# An antibody Fv against an ArsR family regulator

The surface this antibody covers is a helix and its neighbouring strands, where hydrophobic side chains lie among charged ones. It belongs to an ArsR family transcriptional regulator from Candidatus Nanopusillus sp.

Target sequence: MVRDLIMNILEEKREITLNELVKASKLHYGVLKRIIENLVMEGKVEIERKKNVHKQKKYELIVKLVT

Starting Fv: VH: QVQLVQSGAEVKKPGSSVKVSCKASGGSISNLNISWVRQAPGQGLEWMGWIFVPSGNTNYAQKFQGRVIITADESSNTAYMELNSLKSEDTAVYYCAKTEFSLDFREPGIDIAALAIWGQGTMVTVSS VL: DIVLTQTPLSLPVSLGDQASISCRSSQSLLNSVYGNQLHWYLQKPGQSPKLLIYKVSNRASGVPDRFSGSGSGTDFTLKISRVEAEDLGVYFCSQVDPRLRYTFGAGTKLELK

Predicted complex (target, then binder):
Amino acid sequence: MVRDLIMNILEEKREITLNELVKASKLHYGVLKRIIENLVMEGKVEIERKKNVHKQKKYELIVKLVT
Amino acid sequence: QVQLVQSGAEVKKPGSSVKVSCKASGGSISNLNISWVRQAPGQGLEWMGWIFVPSGNTNYAQKFQGRVIITADESSNTAYMELNSLKSEDTAVYYCAKTEFSLDFREPGIDIAALAIWGQGTMVTVSS
Amino acid sequence: DIVLTQTPLSLPVSLGDQASISCRSSQSLLNSVYGNQLHWYLQKPGQSPKLLIYKVSNRASGVPDRFSGSGSGTDFTLKISRVEAEDLGVYFCSQVDPRLRYTFGAGTKLELK
């Protein structure tokens, strides 16, 4: 159920920032983390780190659907 | 803490196959990623592949692609590695190991993907 | 494939010596999707390998603080400040690529003079 929600969002957006995925899914951070870890091990998503040169946070995490 | 216990030593002829078992105790295999690593006598470590048990997804080193089959049986709490078309150079100790994989969403660049828990090893000897 | 080159292949020491082992990667590990996945394992005689250091500099549980790891990019170092008899064995560096596939260095044998 929750896993299907995440996959539906990713199938639509192809890639999404972690912050946007938290907002769209309304999941607790720990629940989302576990789902994404499993999807990476299943080969269905990838994680990319993008440097934030103009923000307080050094990096953004991008969750990407594997095609 | 999970422990990994492997099957006993085997002696095989060239051209045959071997299937080594790796049984988990103190925990379930159902959420684990299990790697197989071999070590020829007096030589270094060579990663063969892994299985992610929840999905059955596998990843094999290019050298072993087409010869290795890694599987898991959740009902027996056991992972298996099968190596086909054995040659004398396949003589080695074969290890299973639990992969520790974790993402850190709060601290980018702090991800873990290490071989944290190892089985005792299984000697496979290939000779005429 | 990323190749890891360890030096030296053999490191004779006396107990109490400092020891330093190098691992050089054929490609920078800074661009790894999962950070610097450079790990160190110790294999004592007749035993399975054991995780010693993960992600360059983090000691695994139960590893004494005389072990330290450092480096970035292509050049990595494992140091032992005061070698003890229980530290003897073969040290392997290892890396994990973006597809979660592993390679190992050839190993460095830490042995008594």

All structures here are predictions, and each effect on binding is computed from them rather than measured. Heavy- and light-chain residues carry the prefixes H: and L:, target residues carry none, and numbering is sequential along each chain. Each step alters the incumbent, the best design so far.

## Step 1: H:F52K

What happens when lysine replaces an aromatic ring in CDR-H2?

With H:F52K, predicted affinity decreases. H:F52 lies against N38, M41 and E42 on the target helix. Lysine could in principle pair with E42, but the variant cannot be placed reliably, suggesting that the ring's broad nonpolar face matters more.

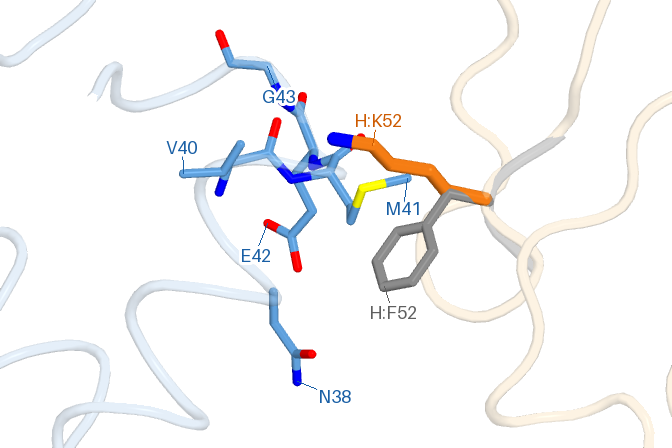
H:F52K overlaid on the earlier pose near N38, M41 and E42, with the old side chain gray, the new one orange and target residues blue. The close-ups each come from a single predicted structure, whose polar contacts are dashed; the text follows the consensus of the predictions, so the two can differ.

## Step 2: H:N57A + L:L100K

How do alanine in CDR-H2 and lysine in CDR-L3 fare together?

H:N57A + L:L100K weakens the modelled interaction. H:N57 hydrogen-bonds to the backbone of M41 and E42, which alanine's side chain cannot do, and lysine brings charge where L:L100 touches the hydrophobic M41. Either could be responsible, and the variant's pose is uncertain.

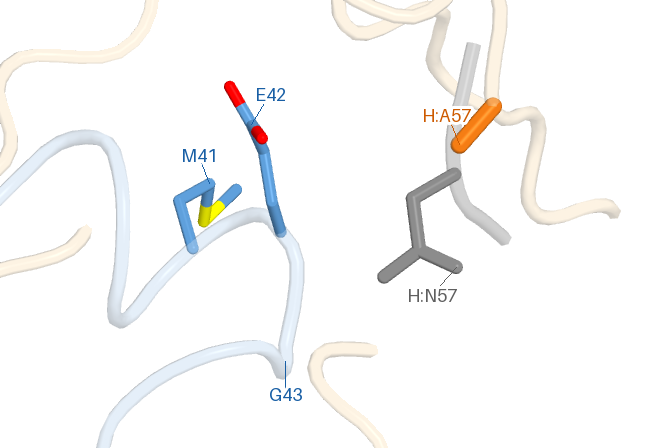
H:N57A beside M41, E42 and G43.

## Step 3: H:N33Q + H:N57S

What follows from lengthening one polar side chain and shortening another?

Predicted affinity increases greatly with H:N33Q + H:N57S, which becomes the incumbent. In CDR-H1, H:N33 only rests against M41, whereas the longer glutamine also hydrogen-bonds to its backbone. H:S57 keeps the bond to the E42 backbone but gives up the one to M41.

Elsewhere, H:S55 gains a hydrogen bond to E42, H:W50 meets E42 and L:R99 meets V66, while L:V33 loses its backbone bond to R49. The pair may fit the helix end better, but neither change can be credited alone.

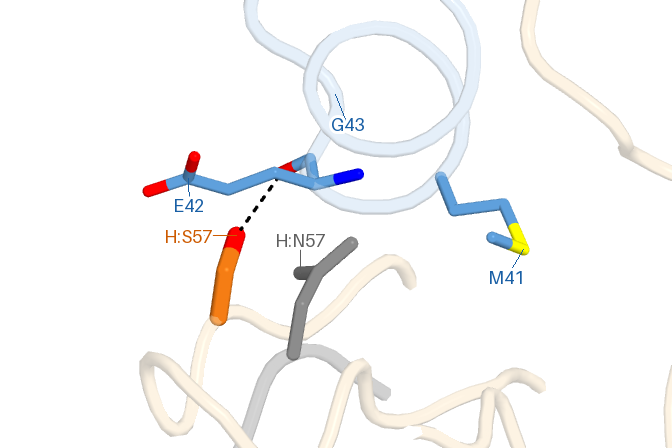
H:N57S with M41, E42 and G43.

## Step 4: H:F105Y

What does an added hydroxyl do in CDR-H3?

The modelled interaction gets much weaker with H:F105Y. H:F105 nestles among L18, Y29, K33 and L61, and its backbone hydrogen-bonds to Y29. No dependable pose emerges for tyrosine; this largely nonpolar patch may lack room or a partner for the hydroxyl.

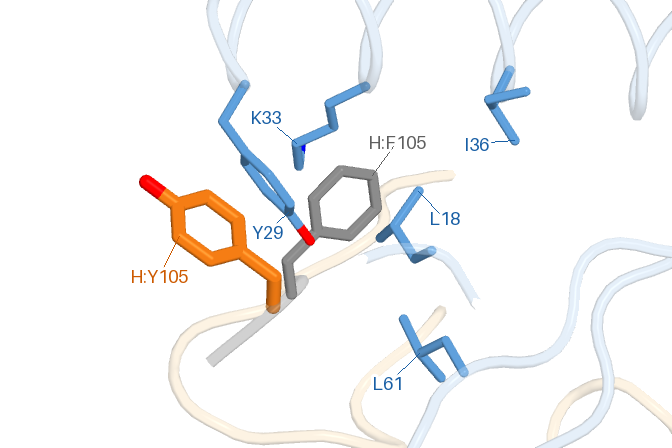
H:F105Y among L18, Y29, K33, I36 and L61.

## Step 5: H:D104M

Does the side chain matter where a residue bonds through its backbone?

H:D104M sharply decreases predicted affinity. The backbone of H:D104 hydrogen-bonds to R49, while methionine makes no lasting target contact. The binder shifts: H:E107 gains a salt bridge to R49, but H:Q33 loses its packing on M41 and H:S57 its bond to E42. Aspartate may help shape CDR-H3.

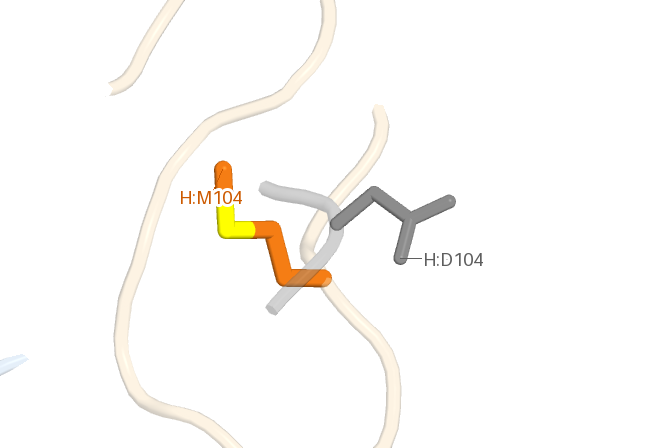
H:D104M, with the old binder overlaid on the new pose and no target residue near enough to draw.

## Step 6: H:F105S

How does a small polar residue compare with phenylalanine?

H:F105S leaves the modelled interaction far weaker. Serine only grazes K33, abandoning the ring's contacts with L18, Y29 and L61. The pose moves, and despite new polar contacts along CDR-H3, H:F101 loses E37 and V40. The ring probably anchors the loop.

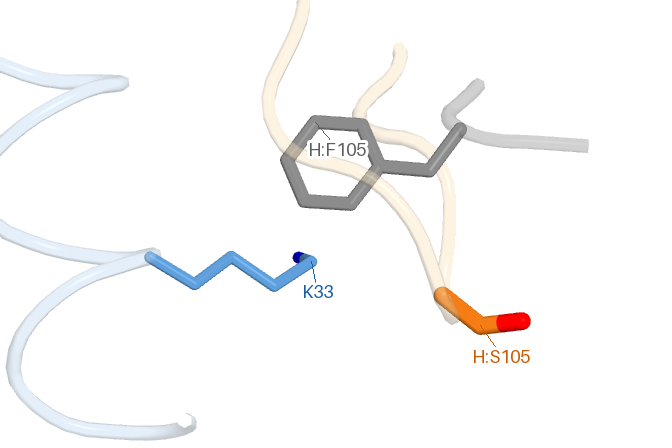
H:F105S near K33, with the old binder overlaid on the new pose.

## Step 7: H:F52M + H:S102Q

What comes of methionine in CDR-H2 alongside glutamine in CDR-H3?

Predicted affinity decreases steeply for H:F52M + H:S102Q. Methionine puts a flexible chain where the flat ring covers N38, M41 and E42, and glutamine is much longer than the serine that hydrogen-bonds to K33. Either might disturb the fit, and the complex is too uncertain to say how.

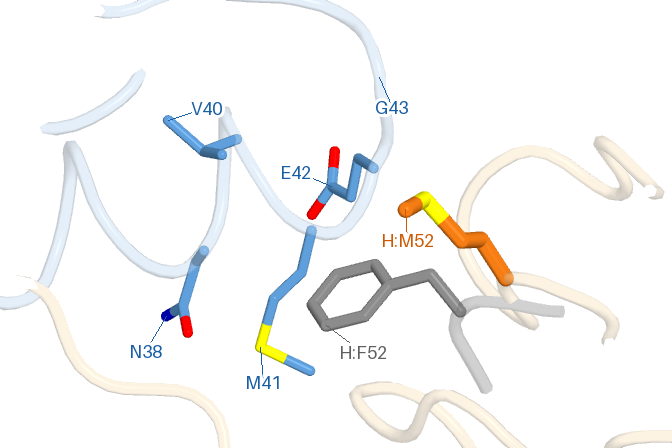
H:F52M with N38, V40, M41, E42 and G43.

## Step 8: H:L103Y

What does a larger side chain do between helix and strand?

H:L103Y greatly weakens the modelled interaction. In CDR-H3, H:L103 contacts E37 and I47 and bonds to E37 through its backbone. Tyrosine keeps both neighbours and adds V40, but loses that bond. The binder shifts, costing H:Q33 its packing on M41 and H:S57 its bond to E42, so the ring is probably too bulky.

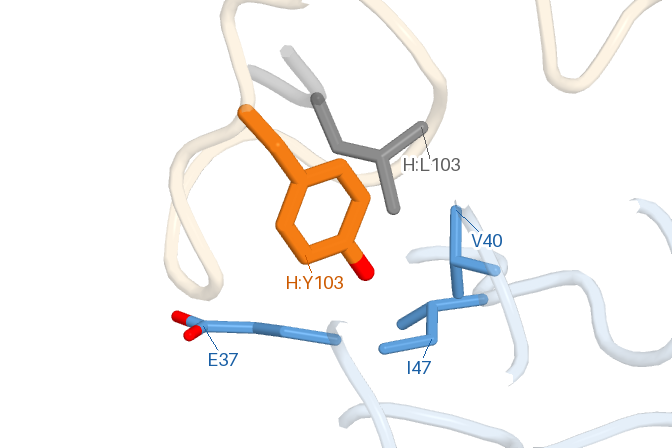
H:L103Y near E37, V40 and I47, with the old binder overlaid on the new pose.

## Step 9: H:Q33M

How does methionine compare with the similarly sized glutamine?

With H:Q33M, predicted affinity decreases by a wide margin. H:Q33 both touches M41 and hydrogen-bonds to its backbone, and methionine lacks the amide for that bond. Although the variant has no reliable pose, the result suggests that length alone is insufficient.

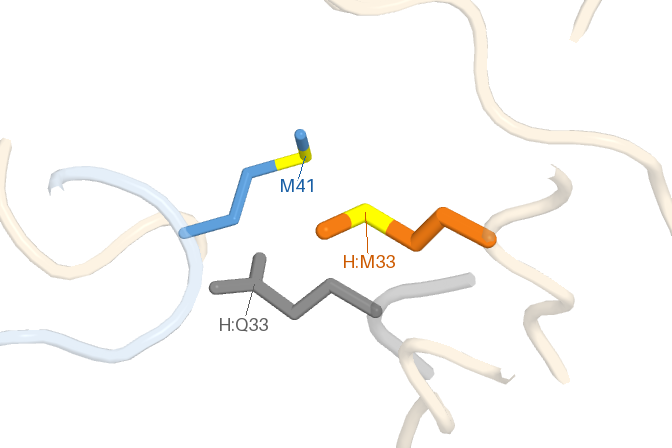
H:Q33M beside M41.

## Step 10: H:F105H

What happens with an imidazole in place of the phenyl ring?

The modelled interaction is much weaker for H:F105H, whose placement is unresolved. Histidine offers a smaller, more polar ring to L18, Y29, K33 and L61. Taken with tyrosine and serine, it suggests that this patch favors a fully nonpolar side chain of phenylalanine's size.

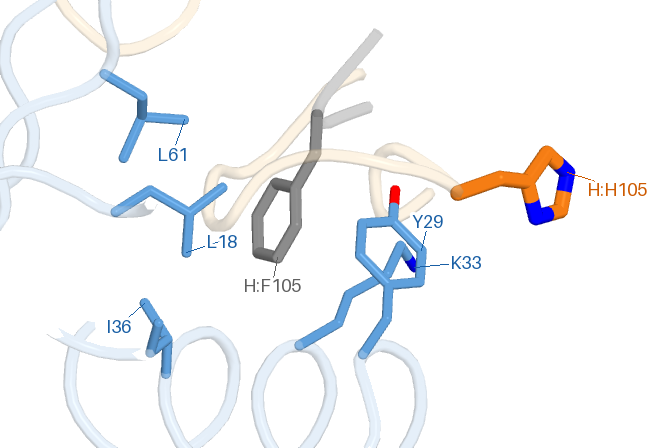
H:F105H overlaid on the earlier pose among L18, Y29, K33, I36 and L61.

## Step 11: H:Q33N + H:G109S

What results from restoring asparagine in CDR-H1 while replacing a CDR-H3 glycine?

H:Q33N + H:G109S brings a large decrease in predicted affinity and no trustworthy pose. Asparagine may be too short to reach the M41 backbone, a bond it also lacks in the starting design. H:G109 makes no persistent target contact, though serine could alter the loop. The two effects cannot be separated.

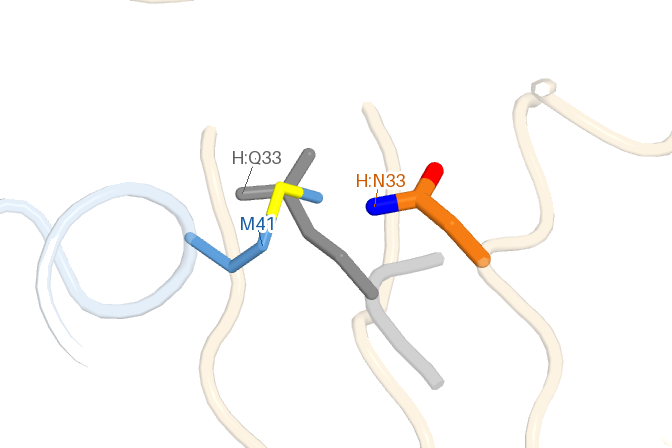
H:Q33N next to M41.

## Step 12: H:Q33G

What if this CDR-H1 position has no side chain?

H:Q33G makes the modelled interaction far weaker, and the binder's position becomes uncertain. Glycine can supply neither glutamine's packing against M41 nor its amide. Together with the methionine result, this points to a need for both reach and hydrogen bonding.

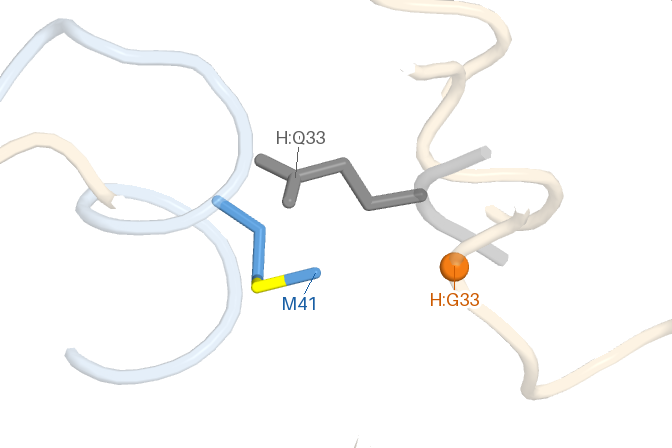
H:Q33G and M41.

## Step 13: H:E107Y

What does tyrosine do where CDR-H3 passes the target's strands?

Predicted affinity is essentially unchanged by H:E107Y, so the incumbent stays. Glutamate only brushes K57, K58 and Y59, while tyrosine lies against R49 and Y59. The added packing may be offset by losing a negative charge near basic residues.

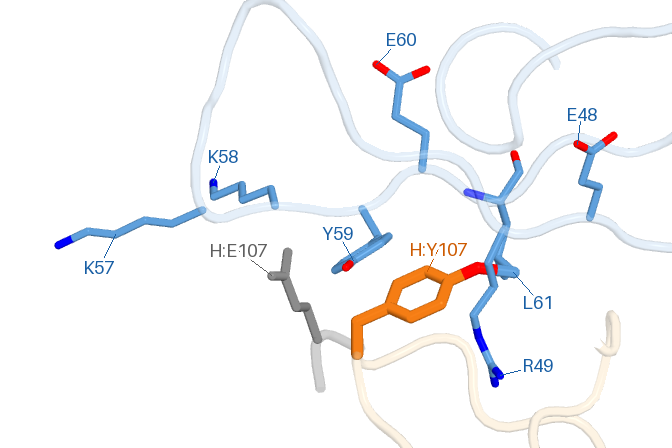
H:E107Y with nearby target residues, including R49, K57, K58 and Y59.

## Step 14: H:D111H + L:L100P

How do histidine in CDR-H3 and proline in CDR-L3 act together?

The modelled interaction gets much weaker under H:D111H + L:L100P. Histidine loses the aspartate's salt bridge to R49, and proline only skims V40 and M41, where leucine packs. L:R99 also loses its salt bridge to E46, and H:S102 its bond to K33. Either change could drive the result.

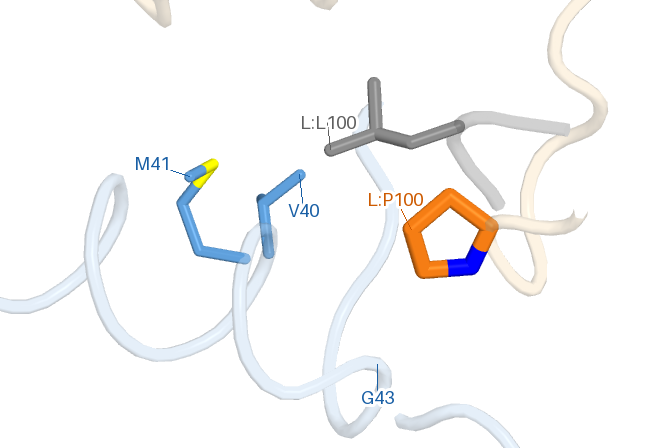
L:L100P near V40, M41 and G43.

## Step 15: H:S55R

What does arginine do beside both an acidic and a basic target residue?

H:S55R increases predicted affinity and joins the incumbent. In CDR-H2, serine hydrogen-bonds to E42; arginine still packs against that glutamate and forms a salt bridge with it. It also approaches the positively charged R3, but the attraction apparently outweighs the repulsion.

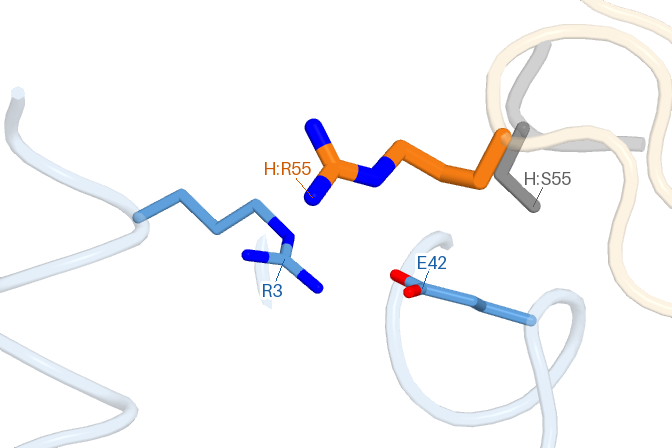
H:S55R with R3 and E42.

## Step 16: H:S102N

How does an amide compare with a hydroxyl against the helix?

H:S102N weakens the modelled interaction. In the incumbent, H:S102 hydrogen-bonds to both K33 and E37, whereas asparagine keeps only K33. Neighbouring residues gain backbone bonds to K33 and R49, but H:L103 loses I36 and H:P108 loses L61. A compact hydroxyl seems better suited to bridging the two charges.

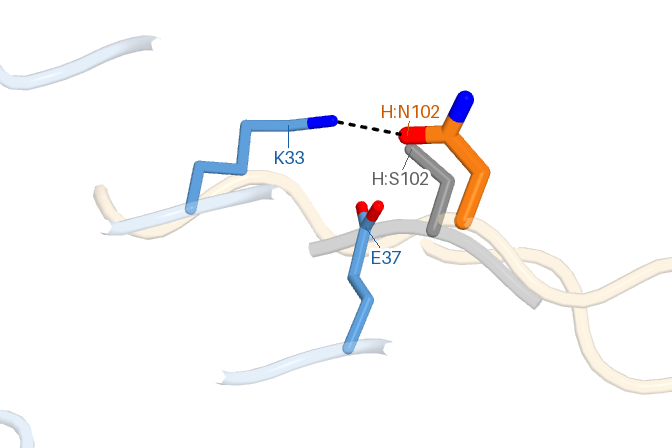
H:S102N with K33 and E37.

## Step 17: H:G109F

What happens when a CDR-H3 glycine gains a phenyl ring?

With H:G109F, predicted affinity holds about level, and the incumbent stays. Glycine hardly reaches L61, while phenylalanine spreads over R49, Y59, E60 and L61. However, H:P108 loses L61 and H:S102 loses its bond to K33, so gains and losses may cancel.

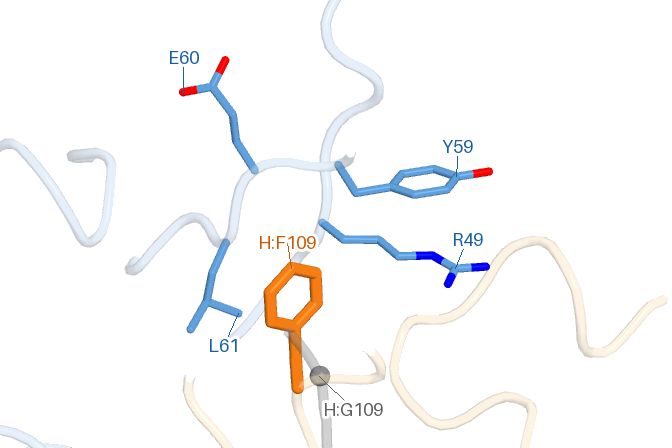
H:G109F with R49, Y59, E60 and L61.

## What this target wants from a binder

The best design carries H:N33Q + H:S55R + H:N57S. Its interface is confidently modelled, and its predicted affinity is far higher than at the start.

Final Fv: VH: QVQLVQSGAEVKKPGSSVKVSCKASGGSISNLQISWVRQAPGQGLEWMGWIFVPRGSTNYAQKFQGRVIITADESSNTAYMELNSLKSEDTAVYYCAKTEFSLDFREPGIDIAALAIWGQGTMVTVSS VL: DIVLTQTPLSLPVSLGDQASISCRSSQSLLNSVYGNQLHWYLQKPGQSPKLLIYKVSNRASGVPDRFSGSGSGTDFTLKISRVEAEDLGVYFCSQVDPRLRYTFGAGTKLELK

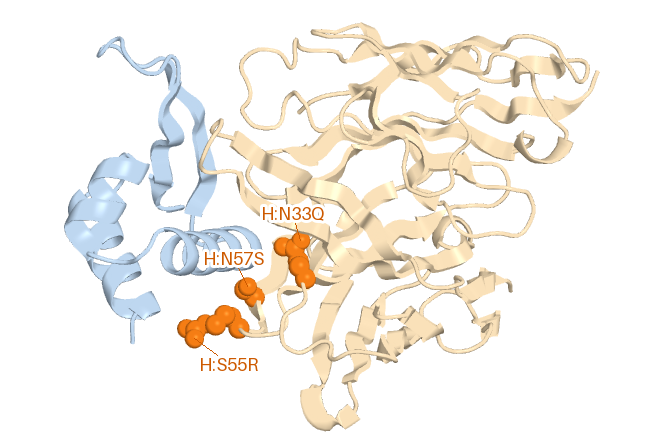
The whole final complex, with the target pale blue, the binder pale orange and side chains that differ from the start as orange spheres.

Around M41 and E42, the predictions favor nonpolar cover combined with well-placed polar groups: H:Q33 reaching the M41 backbone, H:S57 bonding to the E42 backbone, H:R55 pairing with the E42 side chain, and H:F52 lying across the helix. H:F101 and L:L100 cover V40 and M41, although neither is tested alone.

In CDR-H3, they favor a small hydroxyl at H:102 between K33 and E37, leucine at H:103 against I36 and E37, aspartate at H:104, and phenylalanine at H:105 against L18, Y29 and K33. On the strands, L:V33 covers I47 to R49, and L:R99 pairs with E46.

The predictions argue against lysine at H:52, losing the amide at H:33, extra bulk at H:102 or H:103, and polar replacements at H:105. Aromatic rings at H:107 or H:109 are tolerated, but their added contacts bring no clear gain in predicted affinity.